Designing a minibinder against a bacterial N-acetyltransferase domain

An aspartate stands out at this site, a negative charge beside a stretch of greasy helical surface. It belongs to an N-acetyltransferase domain-containing protein from Pseudomonadota, our target for an 86-residue minibinder. All the structures and binding effects described here are computed predictions, and none has been measured.

The target sequence: MTLAGAFAQAVPRAGERVRFRSADAGDAAACAPLVFASGVAEFGFFLGESDARCIAFLQQAFRSRHGRFSWRRHRVAVADDGAVLAVMAIHDGQQTMFDDVHVVWALARCFGVRRTIGQLLRGLILETEIPAPKRSQILVAHCATDERQRGTGIFSALFRDALDTGALPGDGSRDVVLDVLTRNVRARVLYERLGFTALPRPRARSRRLPAELDSIRMRLSRRV

The starting binder: DSQRFLLIFVAEYLKEVEEFLKKPPSKNSEDFTKKTRRFSKRLRPIEEILEEYLDYLEDTDDDDSSSERRSISSVLSRIRSLLSKQ

In silico complex, binder last:
């Protein structure tokens, strides 16, 4: 049995048809809470701000044409009425060269220079656990499903669509990776069912990183 | 990348600290002592984080990181020099 066959059986909520597409700037209000939900502990540690301020930052950054939080990096699953049901980001390690300039600018505009410095310091700590994608890698991030749609297979369908349409390489030419908190067993089980396997931890966890941020990098197995 | 902008911000702060310490010293003044403690309180966490990040970069053995490692080492040397004067 192939993983594709298993994920093709995902069933949306009754009466809904689900479409998959690239995000656009108009999706910011719907996507920002989902992106935050994909990494509540990570964004809280990184930004050092209230949940509401984190979501506001993500919404503003999502509207930008540039940077790792931009709508241009995201794909969405949407219902017939336009509701966003799931989101994921795709970061190509070969095409993230200028992301950091735009992130720094967005942080400074949103929080001011003083807070931005602290955020960048915590970002260095976080990067030792959740590294940027290497040039050989494609990083899948910001994986979230609307709370009411969890367990329906919608994220699996979004991921499969990305493989089928070529937004993610399915031929094994590049490593497709993601990071997941060790405590997030449900997400790890989902990613294993999608064909991901855990990679060994290459180094000791930073003492400055809260224990709840302990993470595992997973890699998509090759497909035939 | 964001590390370069962080290092730019830290270097500007180091310049401020260095300029303050060039004042004709009244090492007995409470104002001098208070500001010197504040600089140390701010610089020690930065030193520790940059040291840890440098170790991370060395562990990854990535040829692309050599310029970044040199920049971090330069900033660390300046921080250590300032902290040793306490």
């Amino acid at each position: 049995m192939t993983l594709a066959g298993a994920f093709a059986q995902a069933v949306p909520r009754a009466g809904e048809r689900v479409r998959f597409r690239s995000a656009d700037a108009g999706d910011a209000a719907a996507c920002a809470p989902l992106v935050f939900a994909s990494g509540v502990a990570e964004f809280g540690f990184f930004l050092g701000e209230s949940d509401a301020r984190c979501i506001a930052f993500l919404q503003q950054a999502f509207r930008s044409r540039h940077g790792r939080f931009s709508w241009r990096r995201h794909r969405v699953a949407v219902a017939d009425d336009g509701a966003v049901l799931a989101v994921m980001a795709i970061h190509d390690g070969q095409q993230t060269m200028f992301d950091d300039v735009h992130v720094v600018w967005a942080l400074a505009r949103c929080f001011g220079v003083r807070r931005t410095i602290g955020q960048l310091l915590r970002g260095l700590i976080l990067e030792t656990e959740i590294p940027a994608p290497k040039r050989s890698q494609i990083l899948v991030a910001h994986c979230a499903t609307d709370e009411r749609q969890r367990g329906t297979g919608i994220f699996s369908a979004l991921f499969r669509d990305a493989l089928d349409t070529g937004a993610l390489p399915g031929d094994g030419s590049r490593d497709v990776v993601l990071d997941v908190l060790t405590r997030n067993v449900r997400a790890r089980v989902l990613y294993e069912r999608l064909g991901f396997t855990a990679l060994p931890r290459p180094r000791a966890r930073s003492r400055r990183l809260p224990a709840e941020l302990d993470s595992i990098r997973m890699r998509l197995s090759r497909r035939v | 990348d964001s590390q370069r902008f962080l290092l730019i911000f830290v270097a500007e702060y180091l310049k401020e600290v260095e300029e303050f310490l060039k004042k004709p010293p009244s090492k007995n003044s409470e104002d001098f002592t208070k500001k010197t403690r504040r600089f140390s309180k701010r610089l020690r966490p930065i030193e520790e984080i940059l040291e840890e990040y440098l170790d991370y970069l060395e562990d990854t053995d990535d040829d692309d990181s050599s310029s970044e490692r040199r920049s971090i080492s330069s900033v660390l040397s300046r921080i250590r020099s300032l902290l040793s004067k306490q």

The aspartate is Asp100. Residues numbered from 100 up always belong to the target, and lower numbers belong to the binder unless I say otherwise. At the start, the binder's Asp1 and Ser2 sit against Asp100, while Phe5, Leu6 and Phe9 on its first helix cover Val101, Val104, Val113, Ile117, Leu120, Leu121 and Leu124. Its second helix lies over Leu121 to Thr128 and presents acidic side chains to a loop carrying Arg203 and Arg208. Each round edits the best design so far, which I call the parent sequence.

The first round makes E52L and D59N. Judged against the parent sequence, the pair confers greatly diminished predicted binding. Glu52 had a hydrogen bond to Ser206 and a salt bridge to Arg208, and Asp59 had a salt bridge to Arg203. The variant cannot be placed on the target with confidence, so there are no new contacts to read. Removing two negative charges that face an arginine-rich loop is a likely cause. Both edits are dropped.

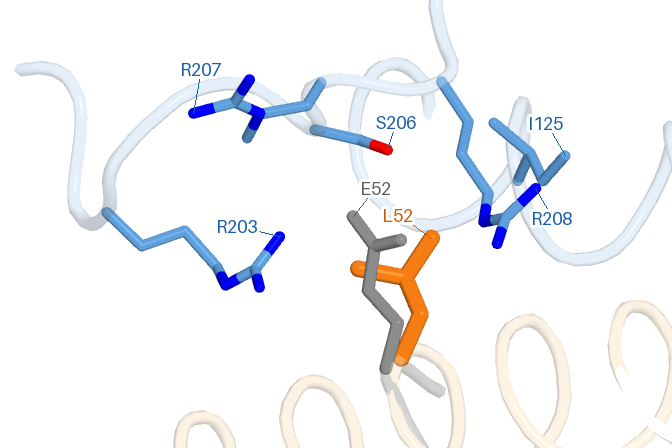
E52L laid onto the earlier design's pose near Ser206 and Arg208, with the old side chain in gray, the new one in orange and target residues in blue. These views use one predicted model apiece and draw its polar contacts as dashes; the text follows the consensus of the predictions, so the two can differ.

Next come S2F, F9L and Y53H. Once they are introduced, the design becomes a tighter binder in the prediction. Ser2 touched only Asp100, with a backbone hydrogen bond. Phe2 lacks that bond but reaches Asp100, Val103, Leu120 and the target's Phe46 and Arg68. The other edits shrink their footprints: Leu9 keeps only Ile117 from the patch Phe9 covered, and His53 keeps Leu124 while giving up Glu127 and Thr128. Burying a new aromatic ring is an appealing explanation, though the three edits cannot be separated. All enter the parent sequence.

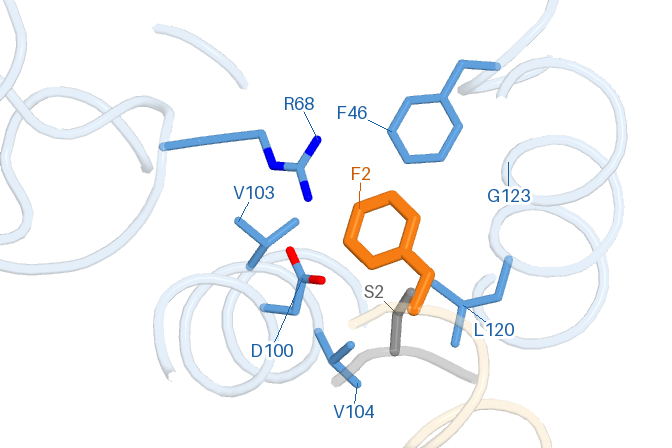
S2F among the target's Phe46, Arg68, Asp100, Val103 and Leu120.

Round three tries I49H alone. The modelled interface after this edit is plausibly far less stable. Ile49, on the second helix, rested against Leu121, Ile125 and Arg208, and with histidine there no reliable pose emerges. In this parent sequence, a polar ring may be a poor substitute for a branched hydrocarbon between two greasy target residues. Ile49 stays.

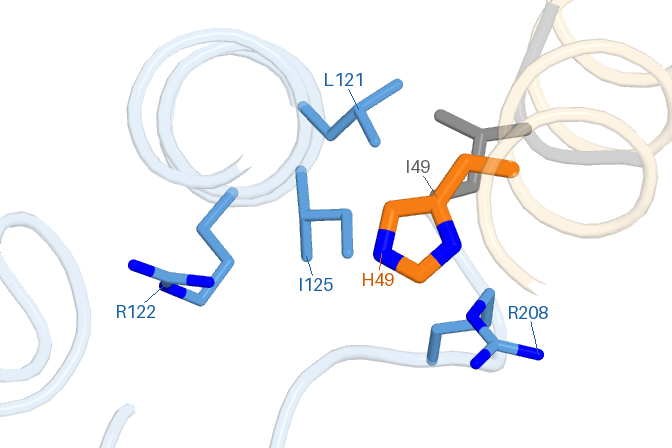
I49H beside the target's Leu121, Ile125 and Arg208.

Round four pairs D1V with L50M, and in summary it is a predicted setback. Asp1 made a backbone hydrogen bond to Asp100, which Val1 only grazes. Position 50 is marginal either way, with leucine brushing Leu124 and methionine brushing Leu121. Nearby, Phe2 trades the target's Arg68 for Val104, and Phe5 loses touch with Asp100. A loosened hold around Asp100 may be the cost, and neither edit is kept.

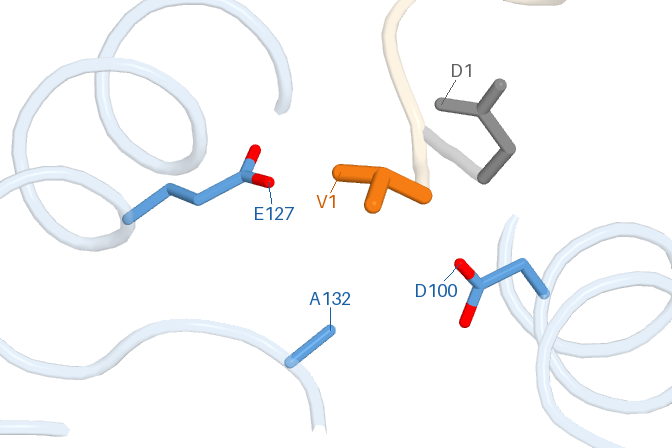
D1V with the target's Asp100, Glu127 and Ala132.

With L9F and H53L, the predicted affinity is severely compromised. Leu9 lay against Ile117 and His53 against Leu124, and the variant yields no trustworthy complex. The starting design accommodated Phe9, so suspicion falls on Leu53, or on Phe9 in its altered surroundings, but the contacts cannot decide. The parent sequence is unchanged.

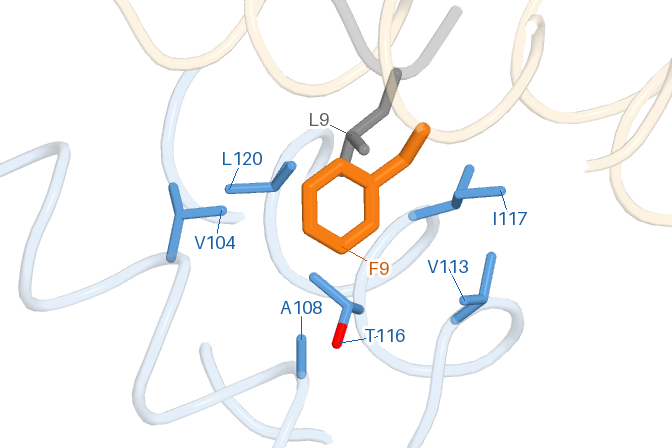
L9F near the target's Val104, Val113, Ile117 and Leu120.

Round six makes R38S and P45E, both on the second helix. The predicted affinity of this variant, set against the parent sequence, comes out ahead. Neither position touches the target consistently before or after, but other residues shift. Arg42, formerly an awkward like charge near Arg114, now hydrogen bonds to that residue's backbone. Glu16 gains a salt bridge to Arg114, and Leu9 adds Thr116. Replacing a proline may regularize the helix, and a less positive binder may approach Arg114 more easily. Both edits carry forward.

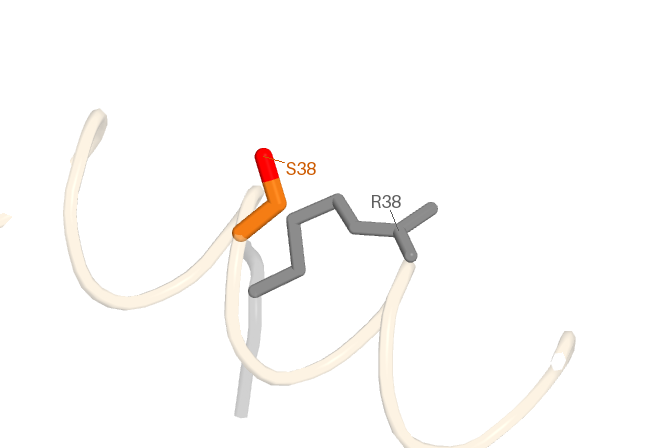
R38S, with no target residue close enough to be drawn.

Round seven is the single edit D1S. Judged against the parent sequence, it confers improved binding in the model. Asp1 held its backbone hydrogen bond to Asp100 but put a negative charge close to Glu127. Ser1 keeps the bond and turns that repulsion into a hydrogen bond with Glu127. Phe2 also gains Gly123 and a backbone hydrogen bond to Glu127, and Tyr56 gains a hydrogen bond to Arg203. This time the credit belongs to one edit, probably because a small, neutral hydroxyl suits a spot between two acids. Ser1 is adopted.

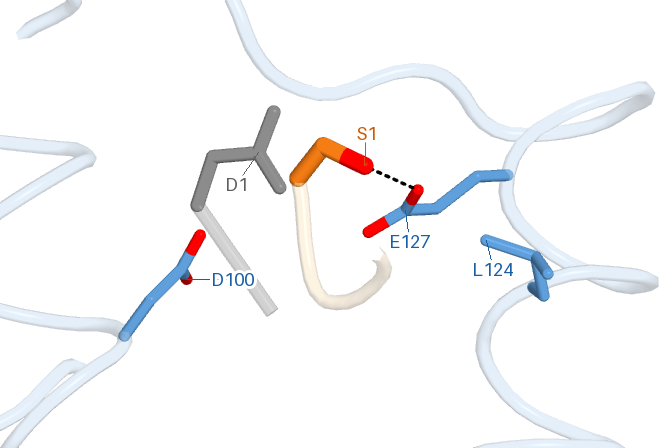
D1S with the target's Asp100, Leu124 and Glu127.

Once F5Y and I49H are introduced in round eight, the design is expected to be a tighter binder. Tyr5 covers Asp100, Val101 and Val104, just as Phe5 did. His49 retains Leu121 and Arg208 but lets go of Ile125. Phe2 now also leans on Glu127, while Tyr56 moves from Arg203 to Ala204 and Arg205, and Thr60 leaves Arg203. Both edits are kept.

This is the same histidine that fared so badly in round three, so position 49 cannot simply require a greasy residue. Tyr5 may compensate, or the intervening edits may have changed how the helix sits. The contacts do not settle which, but an edit's effect evidently depends on the sequence around it.

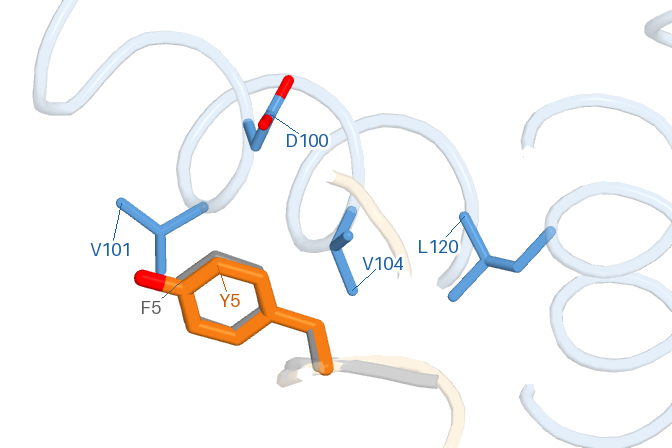
F5Y with the target's Asp100, Val101, Val104 and Leu120.

After E48Q and T60K, the modelled interface is plausibly as stable as before. Glu48 formed a salt bridge with Arg208 in the starting design, but by now it only skims that residue, as does Gln48. Thr60 and Lys60 are equally peripheral to Ala204. Changing charge at such loose contacts seems to matter little, and the parent sequence stands.

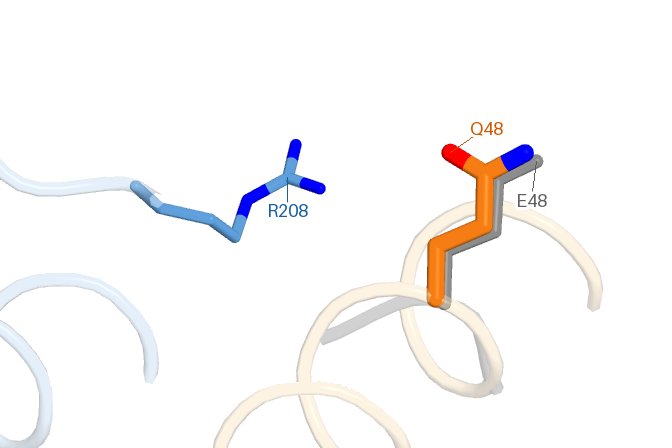
E48Q beside the target's Arg208.

Round ten, L6T with I46S, amounts to a large predicted setback. Leu6 sat on Leu120 and Leu121, and Thr6 touches both plus Leu124. The binder's Ile46 lightly met Ile117 and Leu121, while Ser46 brushes only Leu121. Glu48, Leu50 and Glu52 pick up contacts, but Leu9 loses Thr116 and Tyr56 loses Arg205. Touching more residues need not mean fitting better: both edits put a smaller, hydroxyl-bearing side chain against hydrocarbon, which probably buries it less well. Both are discarded.

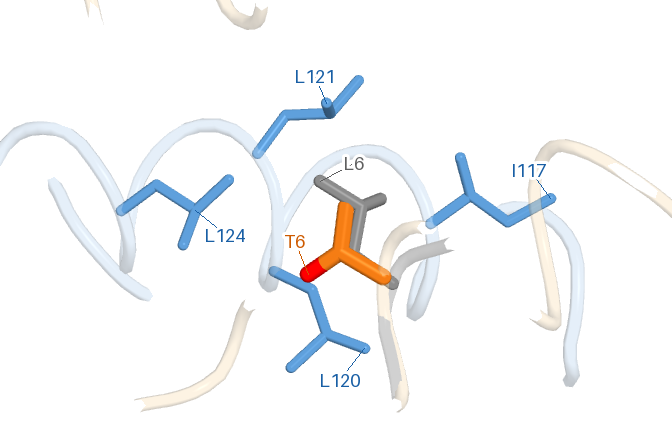
L6T facing the target's Ile117, Leu120, Leu121 and Leu124.

For F2Y with E52W, the computed affinity is compromised. Tyr2 keeps everything Phe2 touched and adds a hydrogen bond to the target's Arg68. Glu52 had been gripping Arg207 through a salt bridge and a hydrogen bond to its backbone. Trp52 gives these up, spreading over Leu124, Ile125, Thr128 and Arg208 and hydrogen bonding to Ser206. Leu6 gains contacts and Tyr56 loses Arg205. The missing charge pair would echo round one, although burying the tyrosine hydroxyl could also carry a cost. Phe2 and Glu52 remain.

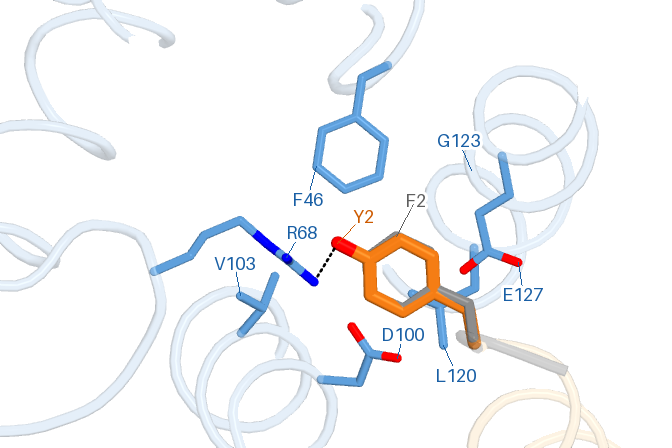
F2Y among the target's Phe46, Arg68, Asp100, Leu120 and Glu127.

Round twelve makes K23E and R42M, and the predicted affinity comes out about even with the parent sequence. Position 23 lies in a loop with no lasting target contact in either form. Met42 exchanges the arginine's hydrogen bond to the Arg114 backbone for packing against Arg114 and Ile117, while Leu6 and Ile46 make extra hydrophobic contacts. The gains and the loss may roughly cancel. Neither edit is taken up.

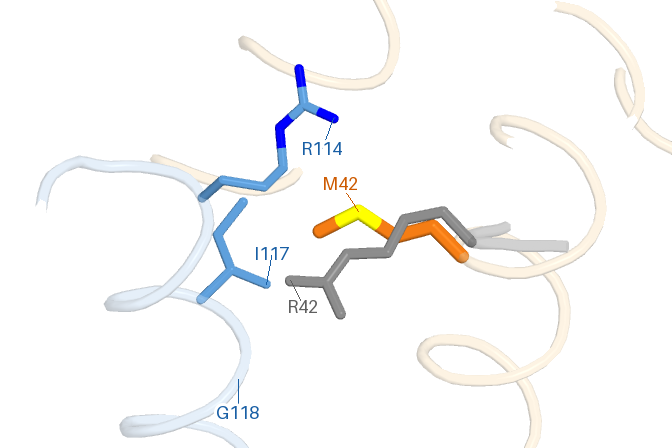
R42M near the target's Arg114, Ile117 and Gly118.

Judged against the parent sequence, S1Y, I46L and E52G together confer much weaker predicted binding. Tyr1 rests on Asp100 and Ala132 without either of serine's hydrogen bonds, and Phe2 switches its backbone bond from Glu127 to Asp100. Leu46 stays as marginal as Ile46. Gly52 loses the hold on Arg207, scarcely reaches Arg208 and may also loosen the helix. Polar anchors vanish at both ends of the interface, so the blame cannot be assigned to one edit. All three are dropped.

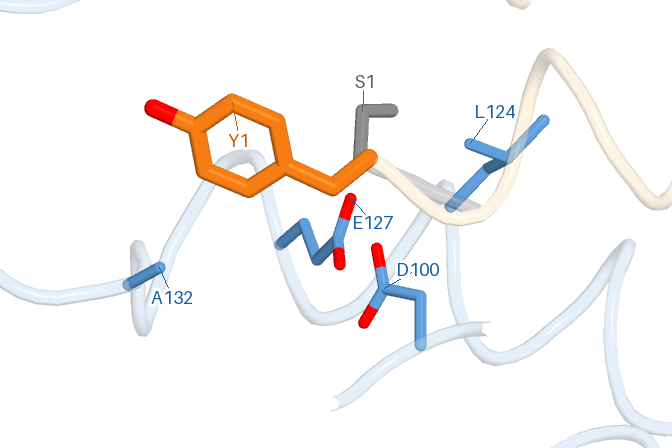
S1Y with the target's Asp100, Glu127 and Ala132.

After Y5L and L9Y, the predicted interface is plausibly less stable. Leu5 meets the same residues as Tyr5. Tyr9 extends beyond leucine's Thr116 and Ile117 to Val104, Val113 and Leu120, and hydrogen bonds to the Val113 backbone. However, Ser1 loses its bond to Glu127, and Phe2 loses Asp100 and Val103. A bulky ring at position 9 may lever the start of the helix out of place, or Leu5 may support it less well. Tyr5 and Leu9 stay.

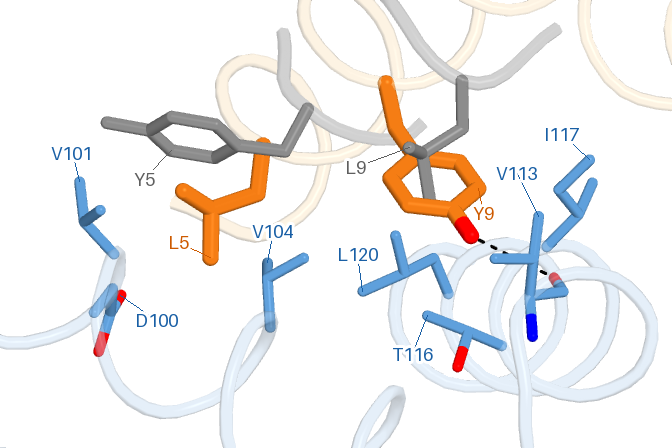
L9Y and Y5L with the target's Asp100, Val101, Val104, Val113 and Ile117.

Round fifteen combines S1E and D61W, and the model makes it a major setback. Glu1 keeps the backbone hydrogen bond to Asp100, but both Ser1's and Phe2's bonds to Glu127 disappear. Asp61 was only just in reach of Arg203, and Trp61 finds no steady partner. Leu6 adds Ile117 and Leu124, to no evident benefit. Returning an acid to the space between two target acids is the likelier culprit, consistent with round seven. The edits are not kept.

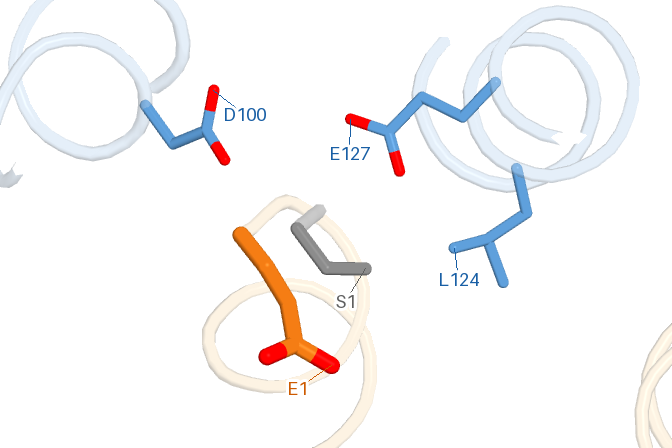
S1E with the target's Asp100, Leu124 and Glu127.

The best design overall is the one from round eight, predicted to bind far better than the start and with a confidently modelled interface. It carries D1S, S2F, F5Y, F9L, R38S, P45E, I49H and Y53H.

Its sequence: SFQRYLLILVAEYLKEVEEFLKKPPSKNSEDFTKKTRSFSKRLREIEEHLEEHLDYLEDTDDDDSSSERRSISSVLSRIRSLLSKQ

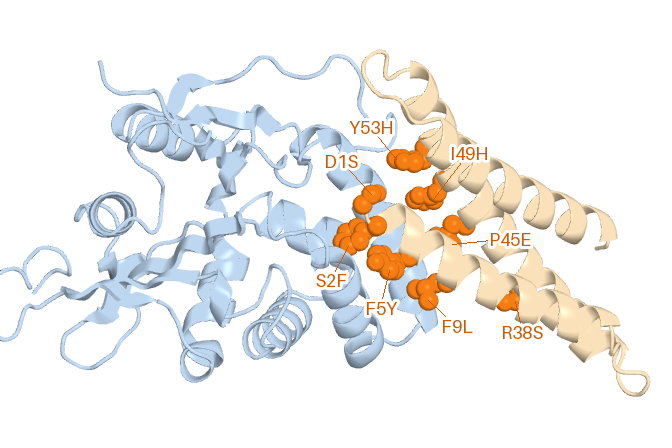
The whole final complex, with the target in pale blue, the binder in pale orange and the side chains that differ from the start as orange spheres.

For this target, the predictions favor a binder anchored at the start of its first helix. Position 1 does best as a small, neutral serine that hydrogen bonds to both Asp100 and Glu127. Phenylalanine at position 2 sits among Val103, Val104, Leu120 and the target's Phe46. Tyrosine at 5 covers Val101 and Val104, and leucines at 6 and 9 cover Leu120, Leu121 and Ile117. Farther along, Glu16 pairs with Arg114, an arrangement that appears with Ser38 and Glu45.

On the second helix, the predictions favor glutamate at 52 facing Arg207 and Arg208, with Tyr56 against Thr128 and the same loop. Histidines at 49 and 53 sit on Leu121 and Leu124, though His49 depends on its background. The things to avoid are an acid at position 1, loss of the charge at 52, small polar residues at 6 and 46, and an aromatic ring at 9 once Phe2 is in place. Only the preference for serine over aspartate at position 1 is isolated among these, so the rest are leads drawn from edits made together.